# Antibody Fv variants against elongation factor EFG/EF2

The target is a translation elongation factor EFG/EF2 domain-containing protein from Burkholderiales.

Target sequence: MMKSVLCLPVRGVGRIVRQSGGLHRYGQVVLIVESAPAELSFSWEVTARQIPELFKDAVYRGVSRSFEPGAMFGSYVSDGLRVRIIDGSYHEQDSNEGSFEIAATLALKDALYMED

Starting Fv, numbered sequentially along each chain: VH: EVQLVESGGGLVQPGGSLRLSCAASGFTFSKSLMNWVRQAPGKGLEWVGEIFSKKYGGTTHYAESVKGRFTISRDDSKNSLYLQMNSLKTEDTAVYYCARLGPGFIRSDNPNDRVAPWGQGTTVTVSS VL: DIVMTQTPLSLSVTPGQPASISCKSSQSLGSESAPDQLNWVLQKPGQSPQRLIYEASNRDSGVPDRFSGSGSGTDFTLKISRVEAEDVGVYYCMQTFWEPTFGQGTKLEIK

Predicted structure:
Amino acid sequence: MMKSVLCLPVRGVGRIVRQSGGLHRYGQVVLIVESAPAELSFSWEVTARQIPELFKDAVYRGVSRSFEPGAMFGSYVSDGLRVRIIDGSYHEQDSNEGSFEIAATLALKDALYMED
Amino acid sequence: EVQLVESGGGLVQPGGSLRLSCAASGFTFSKSLMNWVRQAPGKGLEWVGEIFSKKYGGTTHYAESVKGRFTISRDDSKNSLYLQMNSLKTEDTAVYYCARLGPGFIRSDNPNDRVAPWGQGTTVTVSS
Amino acid sequence: DIVMTQTPLSLSVTPGQPASISCKSSQSLGSESAPDQLNWVLQKPGQSPQRLIYEASNRDSGVPDRFSGSGSGTDFTLKISRVEAEDVGVYYCMQTFWEPTFGQGTKLEIK
Repeated sequence: MMKSVLCLPVRGVGRIVRQSGGLHRYGQVVLIVESAPAELSFSWEVTARQIPELFKDAVYRGVSRSFEPGAMFGSYVSDGLRVRIIDGSYHEQDSNEGSFEIAATLALKDALYMED
Repeated sequence: EVQLVESGGGLVQPGGSLRLSCAASGFTFSKSLMNWVRQAPGKGLEWVGEIFSKKYGGTTHYAESVKGRFTISRDDSKNSLYLQMNSLKTEDTAVYYCARLGPGFIRSDNPNDRVAPWGQGTTVTVSS
Repeated sequence: DIVMTQTPLSLSVTPGQPASISCKSSQSLGSESAPDQLNWVLQKPGQSPQRLIYEASNRDSGVPDRFSGSGSGTDFTLKISRVEAEDVGVYYCMQTFWEPTFGQGTKLEIK
């Protein structure tokens, strides 16, 4: 059973760790989804030592694309939500935009999706 | 051999400028988050600022006491870190160290990339 | 800004006796996403600083096992089980979770 947006705020954690075949990826995102007026909005509440600033757009993309038609939450209305990015981590050599986009998607899934 | 060597210190009048250099060897400088730290005579250590690797945007951050006056840059082709100091004040008098402050990066095949080196320091004296 | 408070500021220790240094931070130095980013740094007389401990409790390579770090969140401790003459210097705690800051330093001397 999926978590309802009516039960906000909710917190999610998403982490990608991959160490195989010379392809190394790491990223972790922690977010809160809360009610807010107007369209989907974001708040960036981390330092560069938690998540380097250049990955901000990738994190936001991982969240926003999850509401596009055909995505996991594509049947839900994202208006009236604010997503606060409140924590994260990276590795000095193994993080990239893909790591953070995936981590953000996983964090949103963790926040909004509940298995039976 | 992991090594950081600072240079460029000296005597300068208040309001003056000075540029410090730090030559790195023995580790993967181009992938490292680098820092400047200073120590006033008889005092403790004070963080001055940082510069991220180009992979992470090459962005810089500064302590409030130096913001707007100091600029950190890097030249990865020369394994070199720089500190441009402008509008110097007497309270900027210190030994300046370049350093790698965070944990070493364990996933490198080069064990020297896992150390947190400090240079020997270069002395800046701001006096009339 | 993150305030790092060390106690004591000075220690005088008989060789072979233990020593303990406390570091308290004004905010947490770790999170669910990151282990505590608390470091211990030693500056021996006339030398550059050198890191001893990272992530609160991990010794750097070549650091003797008589040095141990412990604690979490806002309260951290460096212990030396048996102080030796080569251990003299100033010990700083340093955090790198936020923009880096140092404690005031603790001067260790041999009696």

All structures and binding changes described here are computational predictions, not laboratory measurements.

## 1. Heavy-chain F52L and light-chain S31Y

With heavy-chain F52L and light-chain S31Y, predicted affinity falls sharply from that of the starting design. Originally, heavy-chain Phe52 rests against target Ala48 and Arg49, while light-chain Ser31 hydrogen-bonds to target Asp87. The mutant cannot be placed reliably on the target. Leucine may cover too little surface, or tyrosine may be too long to reproduce the serine's bond.

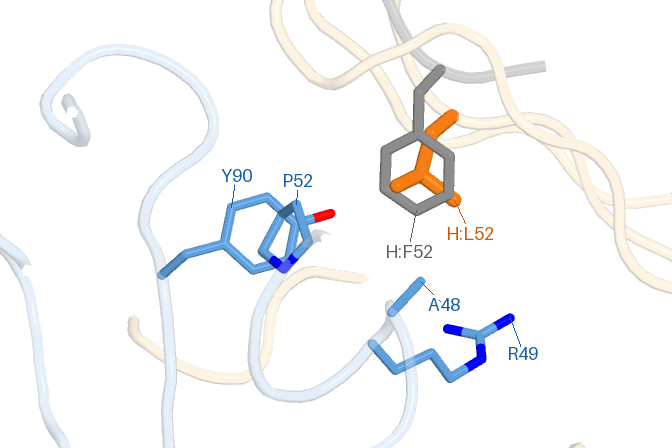
Heavy-chain F52L near target Ala48, Arg49, Pro52 and Tyr90, with the old side chain gray, the new one orange and target residues blue. In every panel, a dashed line is a polar contact in that particular model; only those that persist from model to model count as bonds in the text.

## 2. Heavy-chain F52W and K55T

Combining heavy-chain F52W and K55T is predicted to diminish binding. The replacements enlarge the ring beside target Ala48 and Arg49 and remove the lysine that hydrogen-bonds to the backbone of target Gln93. Threonine is probably too short for that bond, but the modelled complex is too uncertain to assign blame.

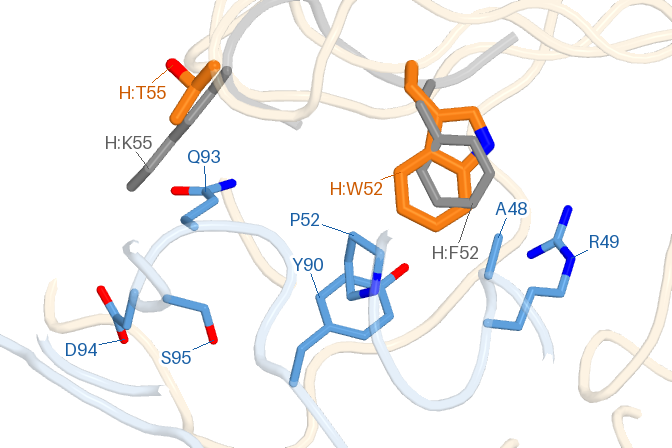
Heavy-chain F52W and K55T with target Ala48, Arg49, Tyr90 and Gln93.

## 3. Heavy-chain N35Y and E50Q

Heavy-chain N35Y with E50Q produces a large fall in predicted affinity. Both original residues hold target Arg49, Asn35 through a hydrogen bond and Glu50 through a salt bridge. No dependable structure emerges, but losing the negative charge while adding a bulky ring plausibly leaves the arginine poorly accommodated.

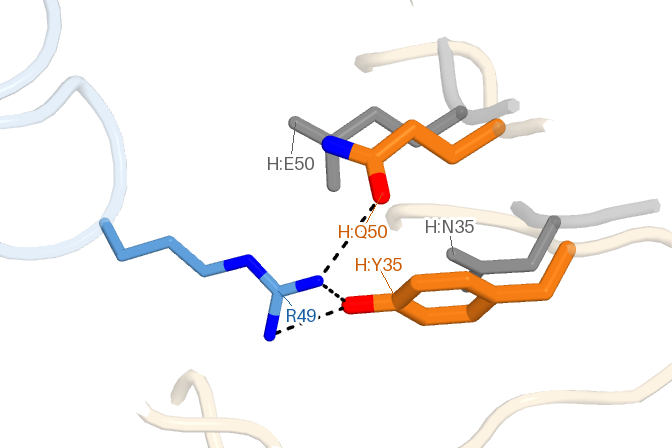
Heavy-chain N35Y and E50Q around target Arg49.

## 4. Heavy-chain F52Y and F105H

Heavy-chain F52Y and F105H leave predicted affinity about the same. His105 lies against target Arg49, Gln50 and Ser89, where Phe105 had no stable contact, and heavy-chain Ile106 now meets target Tyr90. However, Tyr52 only grazes the target, heavy-chain Asn35 loses its bond to target Arg49, and light-chain Phe97 leaves target Gln50. The gains and losses appear to cancel, and the starting design is retained.

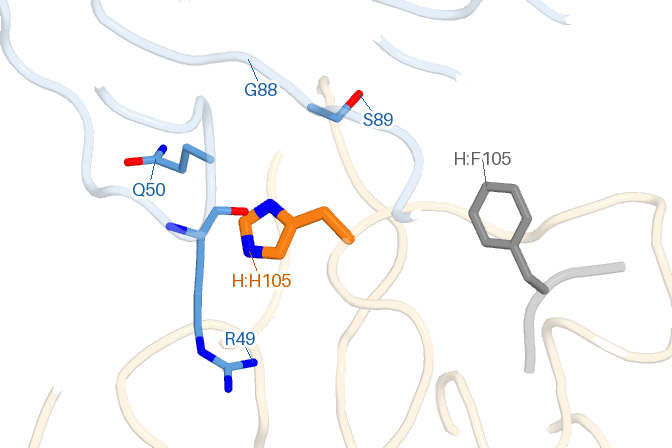
Heavy-chain F105H near target Arg49, Gln50 and Ser89, with the old binder overlaid on the new pose.

## 5. Heavy-chain E50Y

On its own, heavy-chain E50Y is predicted to diminish binding. Although the mutant's placement is uncertain, a neutral tyrosine cannot replace the salt bridge from Glu50 to target Arg49. Together with mutant 3, this suggests that the negative charge matters here.

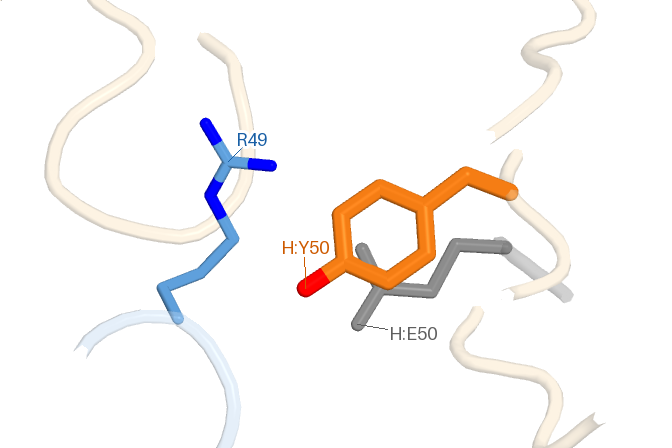
Heavy-chain E50Y beside target Arg49.

## 6. Light-chain S33D

Light-chain S33D makes predicted affinity fall steeply. Ser33 fits against target Gln28 and Gly88, hydrogen-bonds to target Gln28 and Asp87, and uses its backbone to bond with target Asp87 and Ser89. The new contacts cannot be established, but an aspartate so close to target Asp87 would probably be repelled.

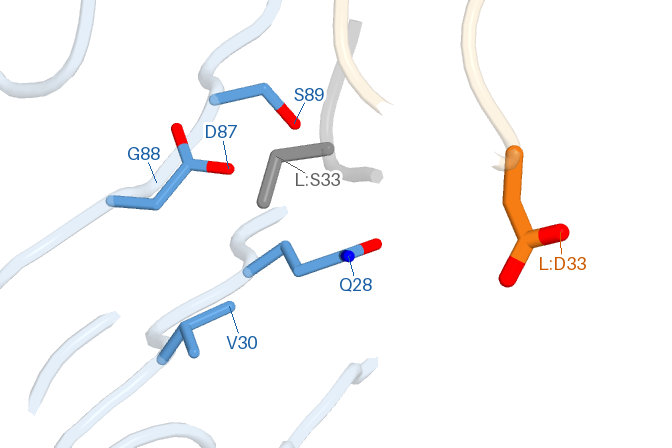
Light-chain S33D overlaid on the earlier design's pose, near target Gln28, Asp87, Gly88 and Ser89.

## 7. Heavy-chain Y56R

The heavy-chain Y56R mutant is predicted to bind far more weakly. Tyr56 covers a largely hydrophobic target patch that includes Pro52, Leu54, Phe55 and Tyr90, and it hydrogen-bonds to the target backbone at His91, Glu92, Gln93 and Ser95. Arginine yields no trustworthy arrangement, perhaps because its charge is costly to bury among nonpolar side chains.

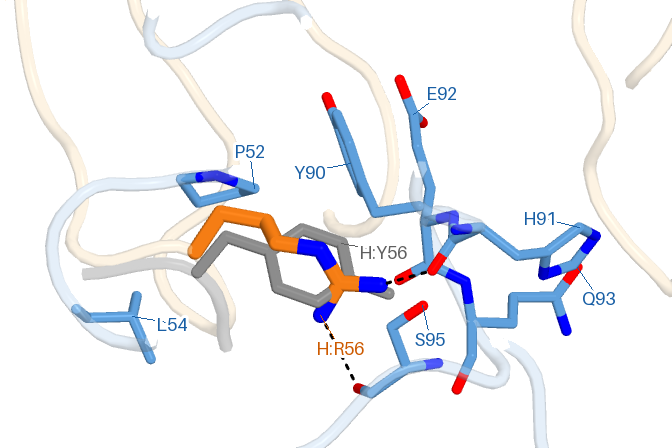
Heavy-chain Y56R among target Pro52, Leu54, Tyr90 and Glu92.

## 8. Heavy-chain F105K and light-chain A34L

Together, heavy-chain F105K and light-chain A34L are predicted to boost binding. Light-chain Leu34 reaches target Gln50 and Ser89, whereas alanine made no lasting contact. At heavy-chain position 105, neither phenylalanine nor lysine engages the target consistently. The leucine's added packing is the more visible explanation, though the pairing does not isolate it. Both replacements are carried forward in the best design so far.

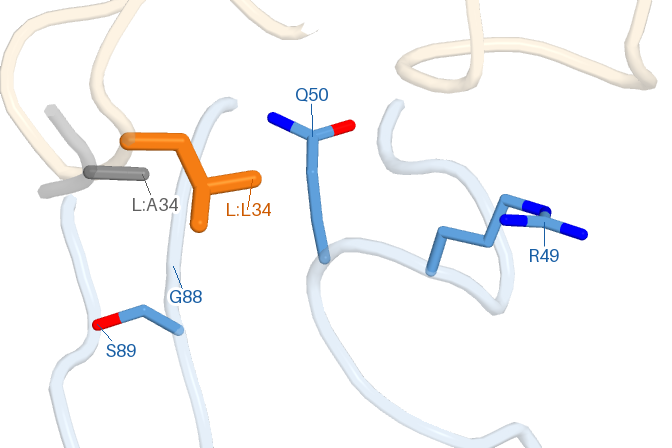
Light-chain A34L beside target Arg49, Gln50, Gly88 and Ser89.

## 9. Light-chain S33H

Adding light-chain S33H causes a large fall in predicted affinity. In the best design so far, Ser33 still sits against target Gln28 and Gly88 and bonds to target Gln28 and Asp87. The histidine mutant has no well-defined binding mode. Since both an acid and a ring fare badly, the site seems to need a small hydrogen-bonding side chain.

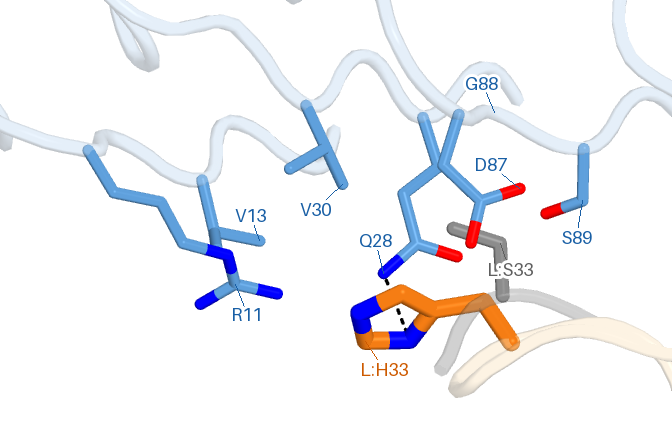
Light-chain S33H among target Gln28, Val30, Asp87 and Gly88.

## 10. Heavy-chain R107K and light-chain T96P

Heavy-chain R107K with light-chain T96P is predicted to diminish binding greatly. Heavy-chain Arg107 lies against target His24 and hydrogen-bonds to it, while its backbone bonds to target Gln93. Light-chain Thr96 only brushes target Arg49. Lysine lacks arginine's flat hydrogen-bonding group, and proline could distort CDR-L3. Without a reliable model of the mutant, either explanation remains possible.

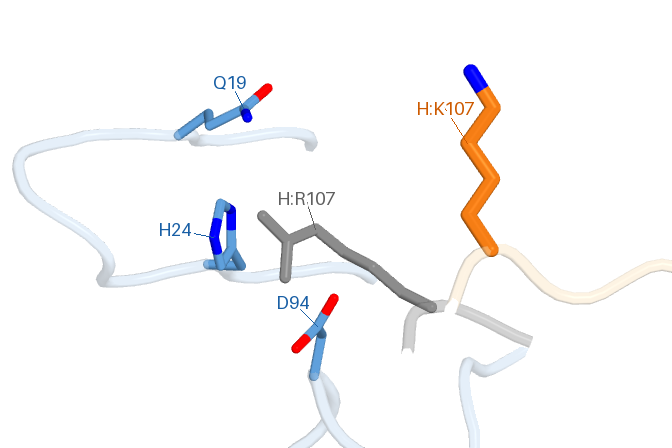
Heavy-chain R107K overlaid on the earlier design's pose, near target Gln19, His24 and Asp94.

## 11. Heavy-chain Y56G and light-chain F97M

When heavy-chain Y56G accompanies light-chain F97M, predicted affinity falls sharply. Glycine removes the side chain covering the patch around target Phe55 and Tyr90. Light-chain Phe97, which contacts target Gln50 and bonds through its backbone to target Thr47, gives way to a more flexible residue. The resulting geometry is unresolved, but lost packing at either site could account for the fall.

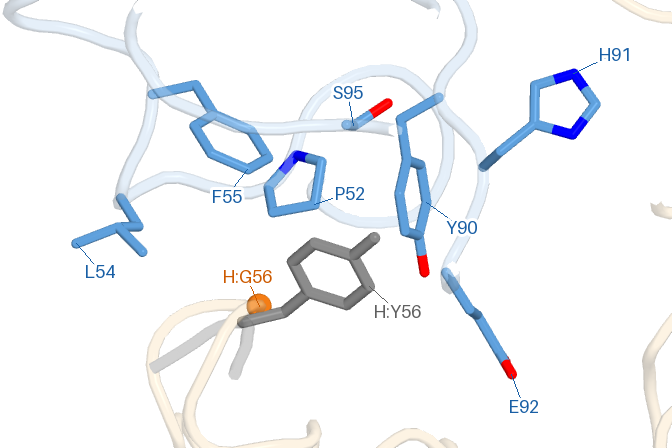
Heavy-chain Y56G facing target Pro52, Leu54, Phe55 and Tyr90.

## 12. Light-chain L34M and F97L

Light-chain L34M and F97L are predicted to diminish binding. Met34 keeps the contacts with target Gln50 and Ser89, and Leu97 keeps those with target Thr47 and Gln50. Heavy-chain Arg107 even gains a hydrogen bond from its backbone to target His91. The contacts therefore do not explain the loss.

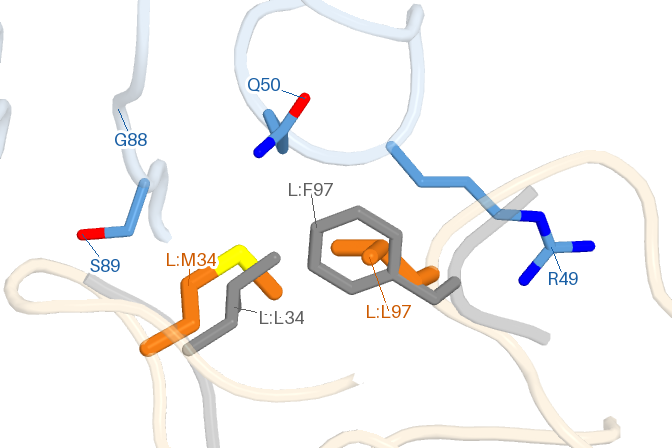
Light-chain L34M and F97L with target Arg49, Gln50, Gly88 and Ser89.

## 13. Heavy-chain F52W and light-chain S33T

With heavy-chain F52W and light-chain S33T, predicted affinity falls. Heavy-chain Trp52 extends the phenylalanine's contacts to target Pro52 and Tyr90, but target Arg49 loses its bond to heavy-chain Asn35 and its packing against light-chain Pro100. Light-chain Thr33 still bonds to target Asp87, but trades the hydrogen bond to target Gln28 for one to the backbone of target Gly88. The extra contacts may not repay these disturbances. Both mutants containing Trp52 fare worse, although neither tests it alone.

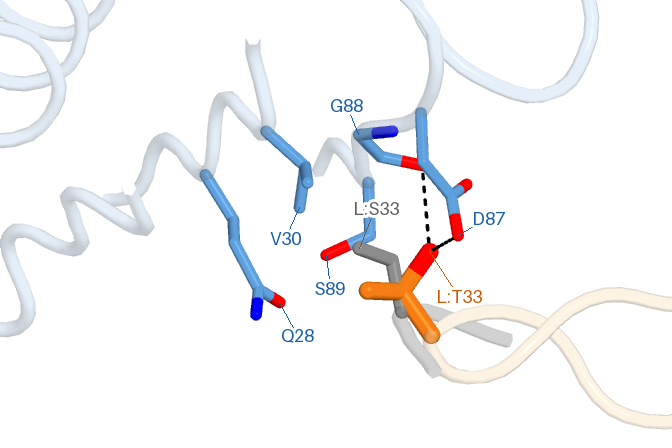
Light-chain S33T near target Gln28, Asp87, Gly88 and Ser89.

## 14. Heavy-chain K31N and Y56L

With heavy-chain K31N and Y56L, predicted affinity rises sharply. Asn31, like the lysine before it, only skims target Glu92 and Gln93. Leu56 keeps contact with target Pro52, Phe55, Tyr90 and Glu92, but gives up target Leu54 and Ser95 and the tyrosine's hydrogen bonds to the target backbone.

These contacts alone do not explain the gain. A compact hydrophobic side chain may fill the patch without having to bury a hydroxyl, which would also fit the poor results with arginine and glycine. A contribution from Asn31 cannot be excluded, and both replacements join the best design so far.

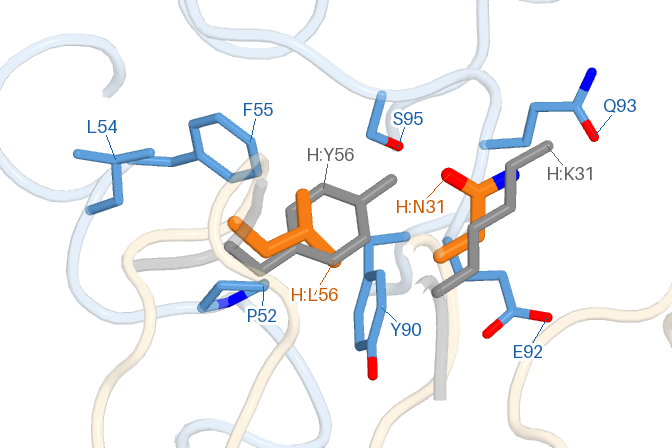
Heavy-chain Y56L and K31N with target Pro52, Phe55, Tyr90, Glu92 and Gln93.

## 15. Light-chain W98D

Light-chain W98D is predicted to boost binding. Aspartate touches target Thr47 as tryptophan did, and neighbouring light-chain Phe97 now packs against that threonine too. No new salt bridge appears, so the benefit may come from removing bulk and letting CDR-L3 settle against the target. The replacement is kept.

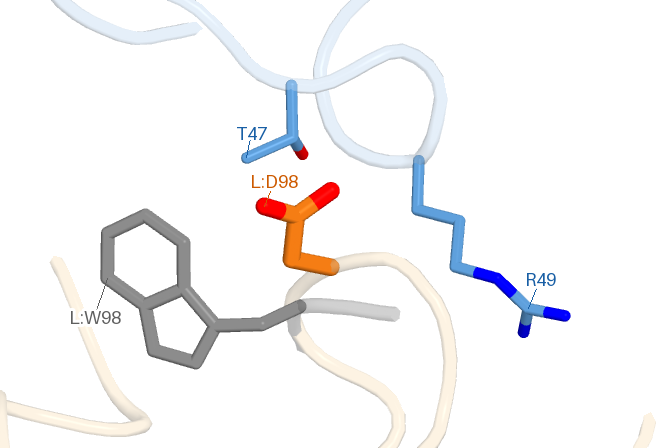
Light-chain W98D beside target Thr47 and Arg49.

## 16. Light-chain F97N and D98E

Light-chain F97N with D98E brings a steep fall in predicted affinity. Glu98 still meets target Thr47, but Asn97 makes only glancing contacts, losing the packing against target Thr47 and Gln50 and the backbone hydrogen bond to Thr47.

The heavy-chain contacts shift as well. Its Arg107 loses packing with target His24 and a salt bridge to target Asp94, and its Lys105 exchanges contact with target Tyr26 for a salt bridge to target Asp87. New contacts from heavy-chain Asn31 and Phe52 evidently do not compensate. Light-chain Phe97 may help orient the whole Fv, though its effect is not isolated.

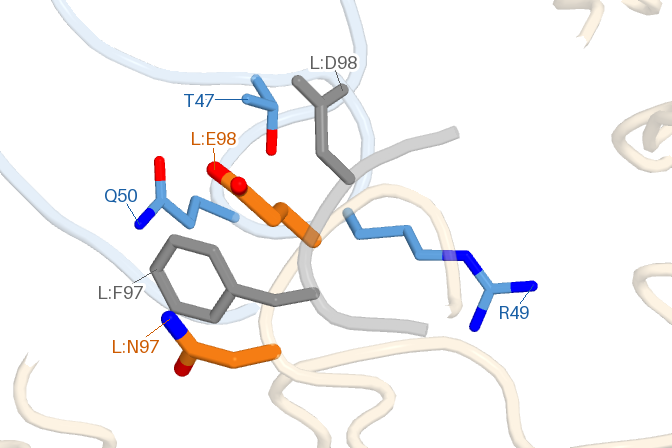
Light-chain F97N and D98E near target Thr47, Arg49 and Gln50.

## 17. Light-chain E32T

After light-chain E32T, predicted affinity is essentially unchanged. The salt bridge to target Arg11 becomes a hydrogen bond, and the residue's backbone still bonds to target Asp87. Light-chain Ser33 gains a bond to the backbone of target Gly88, while heavy-chain Lys55 loses its bond to the backbone of target Gln93. A neutral polar partner appears sufficient for target Arg11, but the replacement is not carried forward.

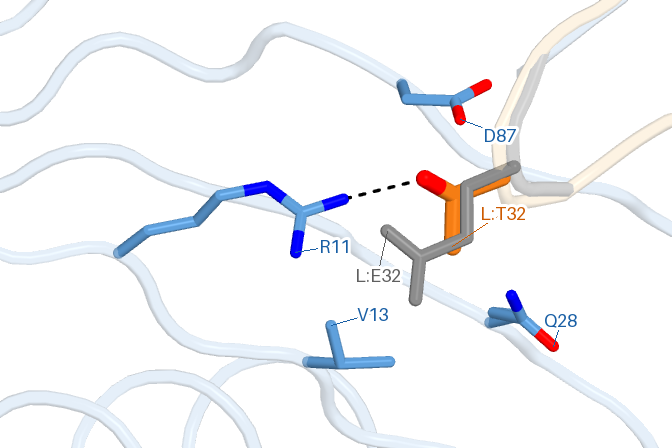
Light-chain E32T with target Arg11, Val13, Gln28 and Asp87.

## The best design overall

Mutant 15 ranks highest, with predicted affinity far above that of the starting design. It carries heavy-chain K31N, Y56L and F105K, and light-chain A34L and W98D.

Final sequence: VH: EVQLVESGGGLVQPGGSLRLSCAASGFTFSNSLMNWVRQAPGKGLEWVGEIFSKKLGGTTHYAESVKGRFTISRDDSKNSLYLQMNSLKTEDTAVYYCARLGPGKIRSDNPNDRVAPWGQGTTVTVSS VL: DIVMTQTPLSLSVTPGQPASISCKSSQSLGSESLPDQLNWVLQKPGQSPQRLIYEASNRDSGVPDRFSGSGSGTDFTLKISRVEAEDVGVYYCMQTFDEPTFGQGTKLEIK

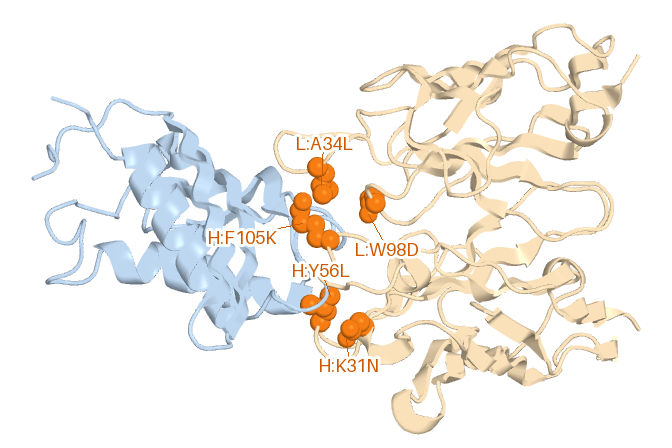
The whole final complex, with the target pale blue, the binder pale orange and side chains that differ from the start as orange spheres.

## What this target wants from a binder

The predictions favor preserving two polar anchors. Target Arg49 is best served by an acid at heavy-chain position 50 and a small hydrogen-bonding partner at 35, with heavy-chain Phe52 alongside. Target Gln28 and Asp87 favor serine at light-chain position 33, supported by the bond from light-chain Ser31 to Asp87. Light-chain position 32 is more tolerant, accepting glutamate or threonine.

Around these anchors, the favored designs use hydrophobic packing: heavy-chain Leu56 on target Phe55 and Tyr90, light-chain Leu34 on target Gln50 and Ser89, and light-chain Phe97 on target Thr47 and Gln50. These preferences rest mostly on paired replacements, whereas aspartate outranks tryptophan at light-chain position 98 in a direct comparison. In the final model, heavy-chain Lys105 and Arg107 also engage target His24, Tyr26 and the loop from His91 to Asp94, and appear worth retaining.

The predictions argue against neutralizing heavy-chain Glu50, placing arginine or glycine at heavy-chain position 56, or adding charge or bulk at light-chain position 33. Less directly, they disfavor tryptophan or leucine at heavy-chain position 52 and loss of the ring at light-chain position 97. Across the series, predicted binding seems to depend more on how well a side chain fits than on how many contacts it makes.